Side-chain changes in a minibinder against ribosomal RNA small subunit methyltransferase A

The target is ribosomal RNA small subunit methyltransferase A from Orientia.

Target sequence: MIELPTVSQHMKLHKITANKSLGQHFLLDSNICNKIVSVAPNSITGKVVLEVGPGPGGLTRAILAHNPKKLIVIEKDASFIELLHEIPTMPSSKLEVICGDALNFDLSNIESNRIIIISNLPYNIGTQLIVQWLHQISFVEYMIIMLQDEVVERIISNHCSKTYGRITVLAQIVSDVRKCFKVPSRAFNPPPKVDSSVMLVSPKKHQLDRHTIENVQKITKLAFSTRRKKLKNCLSHLLTSINIPDEILNAQLHQRPEQLTPEQYVQLSRILL

Starting sequence of the 66-residue binder: SLEHIIFIAEMMAQFAAYAASLIEYYLDEVGDKVSEEEKRKTVAEYLRNVARILRRLAKILEKELS

Folding the sequences together gives this model.
């Protein structure tokens, strides 16, 4: 079979190397890139896919090999734009290259009912991007995301764990999340100092409305931002005007923020707000 | 350098050969599900895109030769 020149050869053609001072770490191992795409719970053929931060296109190529209807890539580093335009697609596929900041990209602007997100996220904005997309989960079929292992561990964590926090609650009230596999540092060029992991984010069948999600975010902002141990103390301003008639709810207010499940935060938000 | 010029030329040949293989794969995959007119339109549009890619690579080669 005729093969496309390697990502490394393509980068060499453009005289592109990783900028160590900017923390650029390229995923050049085609087997790892293919493994990331294989996490998909269904075929991406004929689907609209979004990739943020493709860099030289290692993961981009793996996605395109599955013949999506369209792959949209958003890259902030202008030095990769010419290279990305040179990645050939299947004849029935399209590659759209956007030079810009992914934080300014609105999923609702994509002409598709639901999209698939497959990305090795830029670590400096990765958490912020995930939060934005979780608020727009209705536009997402599923997400396959690579981030620092510590961020993935926080998102998938159980209540009562040390890593359970605000993003954990947000992710788990709108989606089912799981860690799929860890990515060894040697898969990157140059290797990063921290481990990375791939997670699958699958929207829940029954979605909360926007007001409920916003109210949970208000509660968790208060709950996880204080040194106080009990929710009663963290949420004191919300409790001064509310009678608490339910003994179970009152017991929950005597627990620490990390002791409540994501579902209990939804219930709490509906009573308090 | 001559080594880099040869490298660029080899890259251009690989891109062209790869594109041809993808056209063949596409035609096999769609078979009779797609009309001959639609096949020709799709392939023609694809070949224009391949030509654009090859022109970008040729510009790189020209810079290396100057």

All structures described here, and all gains, losses and ties in binding, are computed estimates rather than measurements.

Variant 1. Changing Ile23 to Pro in the binder's first helix greatly reduces predicted binding. Ile23 only grazes target Pro91, and the variant cannot be placed reliably on the target, so contacts do not explain the size of the loss. Proline lacks a backbone amide hydrogen and can bend a helix, which may be costly in this particular sequence. The starting design remains the incumbent, the best design so far and the basis for the next variant.

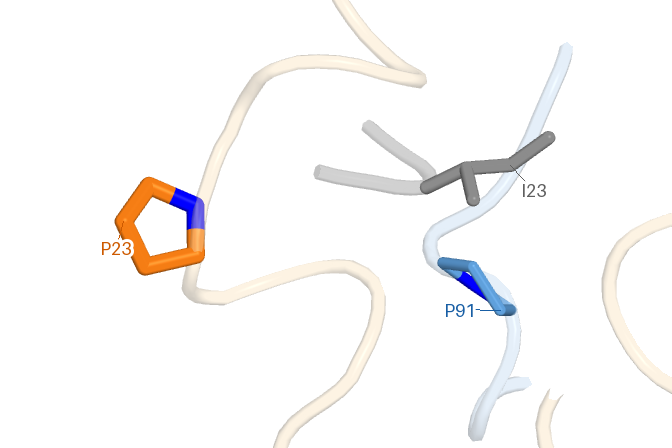
Ile23 to Pro is shown near target Pro91, with the variant laid onto the earlier design's pose, the old side chain gray, the new one orange and the target residue blue. Dashes in these pictures mark polar contacts in a single prediction; only those that persist from model to model count as bonds in the text.

Variant 2. Tyr18 to Ile and Tyr25 to Phe, both in helix 1, together reduce predicted binding sharply. In the incumbent, Tyr18 rests against target Leu4 and Pro88, and Tyr25 against target Met90. One change replaces a ring with a shorter, branched side chain, while the other removes only a hydroxyl. No dependable model of the complex emerges, and the loss cannot be assigned to either change.

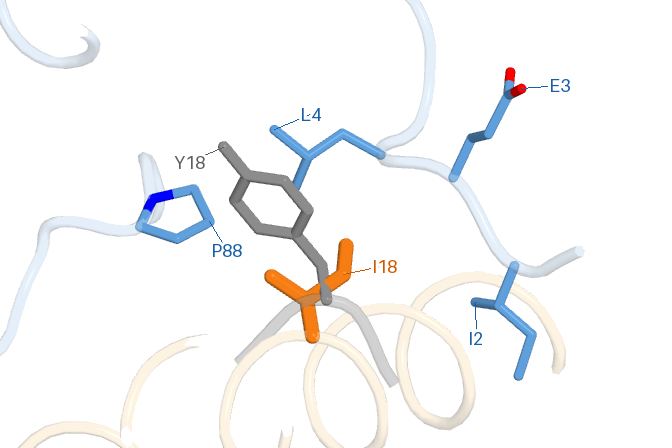
Tyr18 to Ile is shown with target Ile2, Glu3, Leu4 and Pro88.

Variant 3. With Phe7 to Lys and Ala17 to Ile in helix 1, predicted binding is reduced. Binder Phe7 lies across Gln9, Lys12 and Leu13 of a target helix, and binder Ala17 meets target Ile2. A lysine could give up nonpolar contact while bringing a positive charge toward target Lys12, and an isoleucine could crowd the space that alanine fits. Both ideas are tentative, since the changes come together and the variant's placement is uncertain.

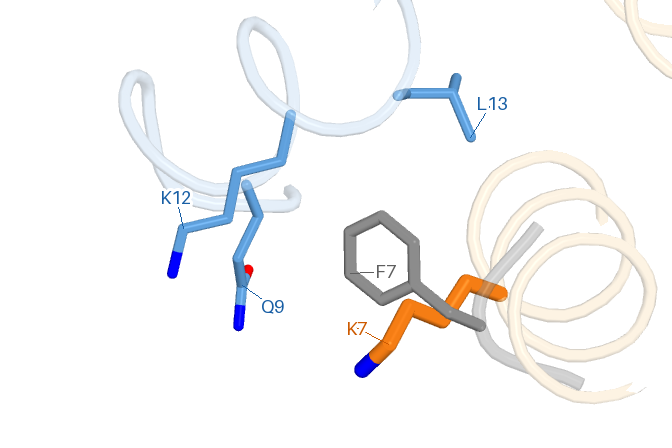
Phe7 to Lys appears beside target Gln9, Lys12 and Leu13.

Variant 4. Pairing Tyr18 to Ile with Ile60 to Met leaves predicted binding essentially unchanged. Binder Ile18 still reaches target Leu4 and Pro88, while Met60 in helix 2 keeps the contact with target Leu13 and extends to His14. Elsewhere, binder His4 settles against target Lys15, and binder Arg56 leaves target His85 and forms a salt bridge with Glu86. A ring at position 18 is thus dispensable here, although Met60 might be offsetting a cost. Neither change is kept.

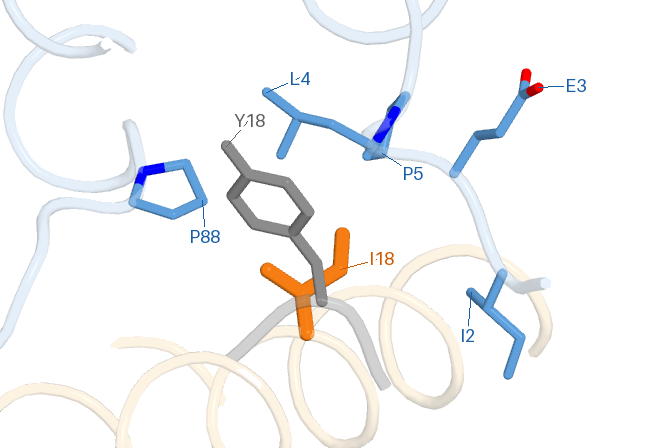
Tyr18 to Ile is drawn among target Ile2, Glu3, Leu4, Pro5 and Pro88.

Variant 5. Predicted binding is reduced by the single change Phe15 to Leu. From helix 1, Phe15 contacts target Leu4, Pro5, His10 and Pro88, spanning the target's N-terminal segment and a loop far away in sequence. The variant has no well-defined binding position. Because leucine is also hydrophobic, the loss suggests that this site depends on the size or flat face of an aromatic ring.

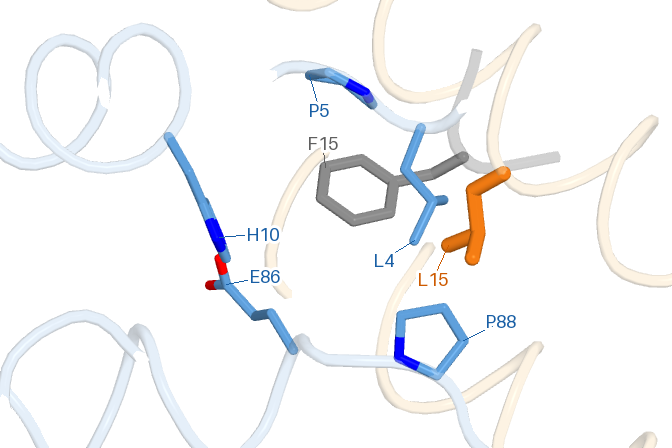
Phe15 to Leu is shown with target Leu4, Pro5, His10, Glu86 and Pro88.

Variant 6. His4 to Arg, near the start of helix 1, improves predicted binding. The histidine makes only glancing contact with target Lys12, Leu13 and Lys15, whereas the arginine hydrogen-bonds to the backbone of the first two and lies against the third. Its length and its several hydrogen-bond donors probably suit the carbonyls near the end of this target helix. That appears to outweigh both the like charge of target Lys15 and a lost contact between binder Arg56 and target His85. The variant becomes the incumbent.

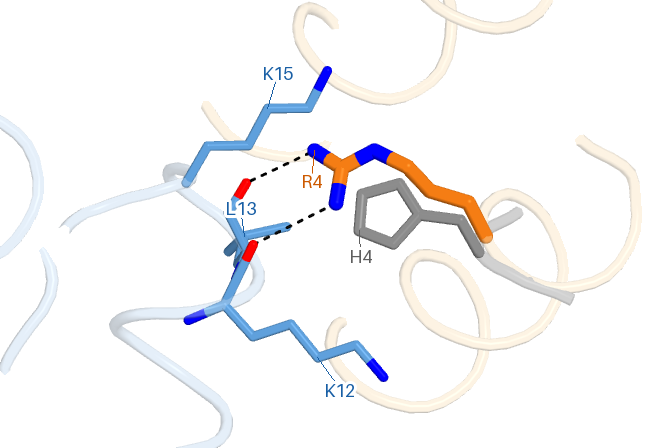
His4 to Arg appears with target Lys12, Leu13 and Lys15.

Variant 7. Met11 to Tyr in helix 1 and Leu57 to Phe in helix 2 greatly improve predicted binding. Tyr11 has the same target partners as the methionine: Pro5, Gln9, His10 and Leu13. Phe57 retains the leucine's contact with target Leu13 and also reaches Glu86, and binder Gln14 gains a hydrogen bond to the backbone of target Glu3. The larger, more rigid rings plausibly fill the space around target Leu13 more fully, though their separate shares are unknown. Both pass into the new incumbent.

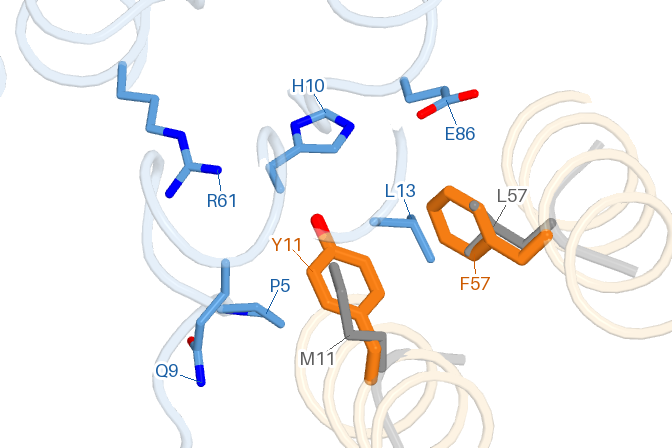
Met11 to Tyr and Leu57 to Phe are shown with target Pro5, Gln9, His10, Leu13, Arg61 and Glu86.

Variant 8. Glu24 to Arg makes no appreciable difference to predicted binding. Neither side chain at this helix 1 position has a consistent contact with the target, which is probably why even a charge reversal is tolerated. The incumbent keeps Glu24.

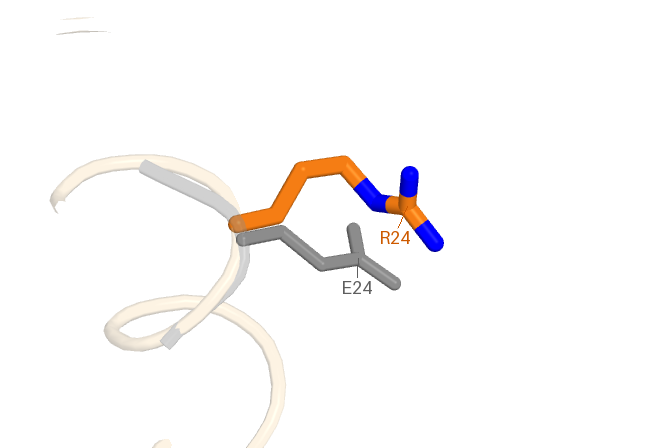
Glu24 to Arg is shown with no target residue near enough to draw.

Variant 9. When Tyr11 to Ile is combined with Phe15 to Glu, predicted binding is severely reduced. Ile11 holds on to target Pro5 but loses Gln9, His10 and Leu13. Where Phe15 sits firmly against target Leu4 and Pro88, Glu15 merely brushes the surface. Binder Gln14 and Tyr18 also lose their contacts with target Glu3. Lost packing and a carboxylate in a largely nonpolar site near target Glu86 are both likely contributors.

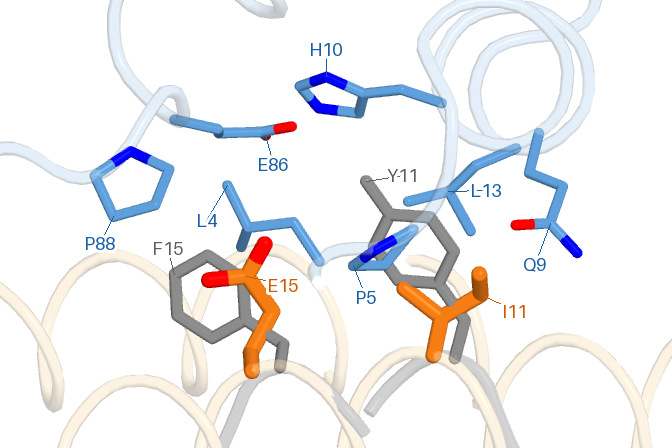
Tyr11 to Ile and Phe15 to Glu are drawn with target Leu4, Pro5, Gln9, His10, Leu13, Glu86 and Pro88.

Variant 10. Tyr25 to Leu together with Phe57 to Ala reduces predicted binding. Leu25 preserves the tyrosine's contact with target Met90. Ala57, however, scarcely reaches target Leu13 and no longer meets Glu86, and binder Arg56 also stops packing against that glutamate. The contacts point to removal of the ring at position 57 as the likelier cause, although that change is not tested alone.

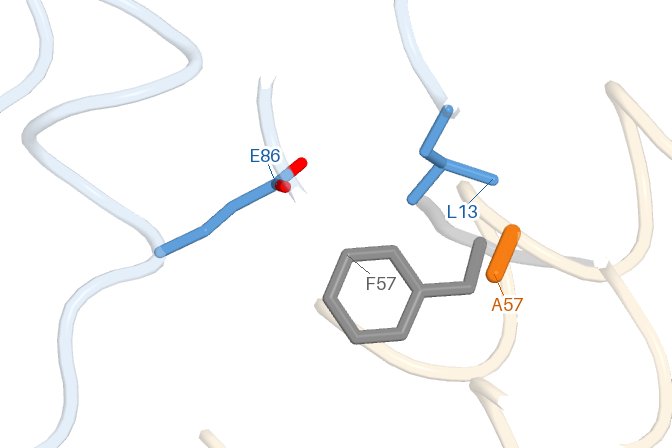
Phe57 to Ala appears beside target Leu13 and Glu86.

Variant 11. Changing Arg56 to Phe in helix 2 results in reduced predicted binding. The incumbent's arginine forms salt bridges with target Glu82 and Glu86. Phenylalanine touches both and adds target His14, but it cannot pair with their charges. This acidic patch seems to reward a positive charge more than added nonpolar surface, and Arg56 stays.

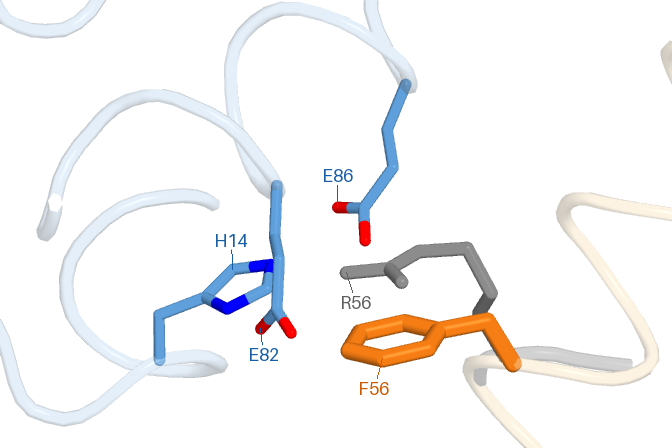
Arg56 to Phe is shown with target His14, Glu82 and Glu86.

Variant 12. With Ile23 to Pro and Tyr25 to Lys, predicted binding is improved. Pro23, like the isoleucine, only skims target Pro91. Lys25 gives up most of the tyrosine's contact with target Met90, and binder Tyr46 loses its hydrogen bond to the backbone of target Thr89. These contacts do not account for the gain. The same proline is very costly in variant 1, so its effect appears to depend on the rest of the sequence, whether on Lys25 or on the changes adopted since. Both changes enter the incumbent.

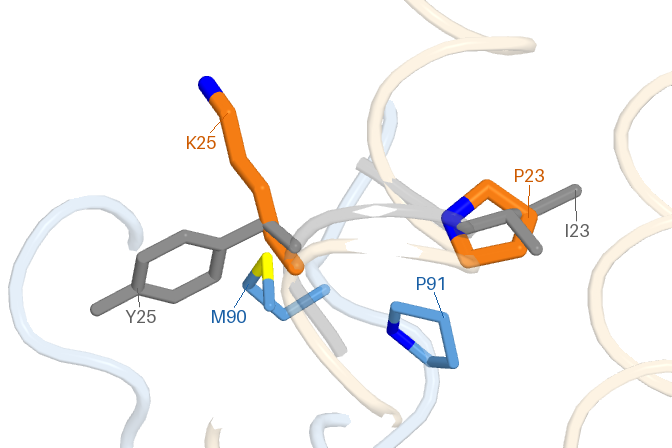
Tyr25 to Lys and Ile23 to Pro are drawn with target Met90 and Pro91.

Variant 13. Predicted binding holds about level after the change of Arg52 to Lys in helix 2. The arginine donates a hydrogen bond to the backbone of target His85, while the shorter lysine finds no lasting partner on the target. That bond therefore seems to contribute little, and the incumbent stands.

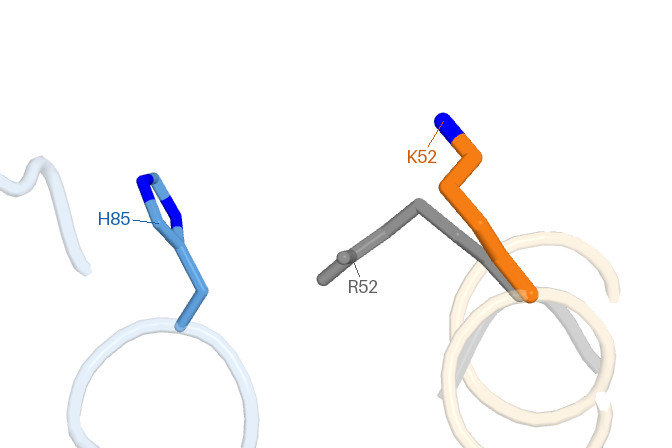
Arg52 to Lys is shown near target His85.

Variant 14. Arg52 to Trp leaves predicted binding effectively unchanged. The indole lies against target His85 in place of the arginine's backbone hydrogen bond. With arginine, lysine and tryptophan faring alike, binder position 52 appears far less dependent on charge than position 56, one helical turn away. Arg52 is retained.

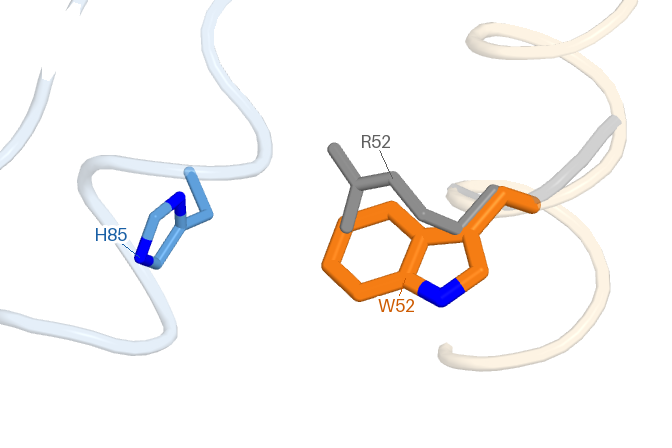
Arg52 to Trp appears next to target His85.

Variant 15. The combination of Phe15 to Arg and Phe57 to Tyr reduces predicted binding. Arg15 keeps the contact with target Pro88 and hydrogen-bonds to the backbone of Glu86, but it loses the ring's contacts with target Leu4 and Pro5. Tyr57 still meets target Leu13 and Glu86 and adds a hydrogen bond to the latter, while binder Arg52 loses its bond to target His85. The new polar contacts apparently fail to repay the lost nonpolar packing at position 15, though a cost from Tyr57 cannot be excluded.

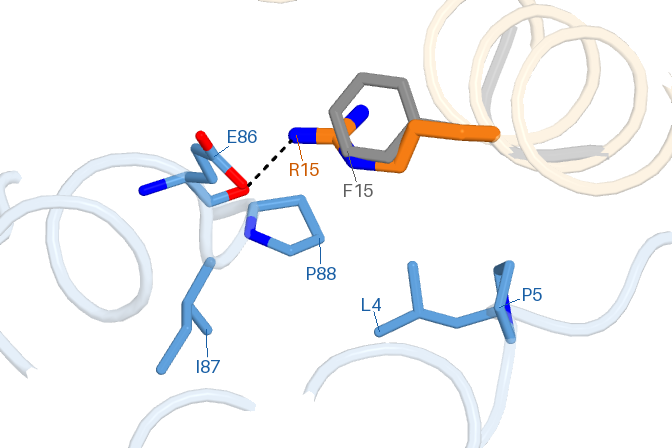
Phe15 to Arg is drawn with target Leu4, Pro5, Glu86, Ile87 and Pro88.

Variant 16. Phe15 to Ile and Pro23 to Ala together give reduced predicted binding. Ile15 contacts target Pro5 and Pro88 but, unlike phenylalanine, misses Leu4. Ala23 stays at the fringe of target Pro91, as the proline does. Binder Tyr46 regains its hydrogen bond to the backbone of target Thr89 and packs against Thr89 and Met90, yet this does not rescue the variant. A cost at position 15 would agree with the leucine result in variant 5, although the alanine may also play a part.

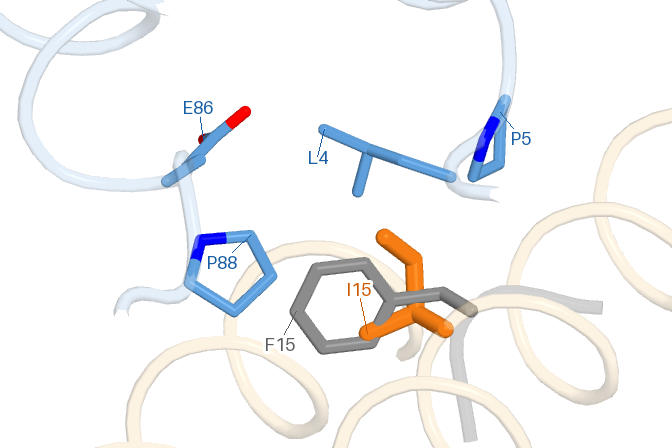
Phe15 to Ile is shown with target Leu4, Pro5, Glu86 and Pro88.

Variant 17. With Phe15 to Trp, predicted binding is about the same as the incumbent's. Tryptophan maintains the contacts with target Leu4, Pro5 and Pro88 and adds a hydrogen bond to the backbone of Glu86. Meanwhile, binder Arg52 loses its bond to target His85, and binder Arg56 its packing against target Glu86. The tie supports the inference that this site favors a large aromatic side chain. Phe15 is kept.

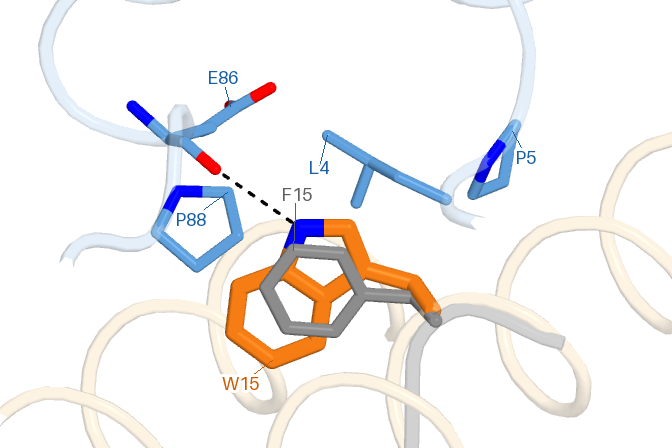
Phe15 to Trp appears among target Leu4, Pro5, Glu86 and Pro88.

The best design overall is variant 12, which carries His4 to Arg, Met11 to Tyr, Ile23 to Pro, Tyr25 to Lys and Leu57 to Phe. Its predicted binding is greatly improved over the start, and its interface is modelled with confidence.

Final sequence: SLERIIFIAEYMAQFAAYAASLPEKYLDEVGDKVSEEEKRKTVAEYLRNVARILRRFAKILEKELS

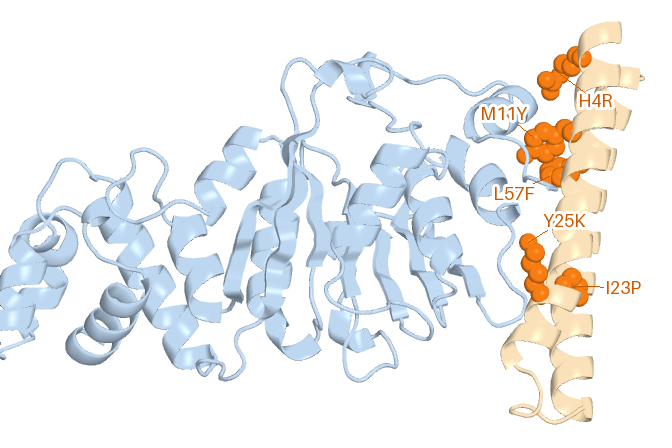
The whole final complex is shown with the target pale blue, the binder pale orange and the side chains that differ from the start as orange spheres.

The predictions favor a binder with an aromatic center, formed by Tyr11 and Phe57 around target Leu13 and by phenylalanine or tryptophan at position 15 against target Leu4, Pro5 and Pro88. Binder Phe7, Tyr18 and Ile60 extend this packing, although none is tested alone. Two binder arginines are favored beside the center: Arg4, which reaches the backbone of target Lys12 and Leu13, and Arg56, which pairs with target Glu82 and Glu86.

Binder positions 24 and 52 tolerate the substitutions tried, whereas Pro23 is favored only as part of the final combination with Lys25 and should not be assumed to transfer to other sequences. The predictions argue against replacing the charge at position 56 with a nonpolar ring, and against aliphatic or charged side chains at position 15. With less certainty, because the evidence comes from paired changes, they also argue against giving up the rings at positions 7, 11 and 57.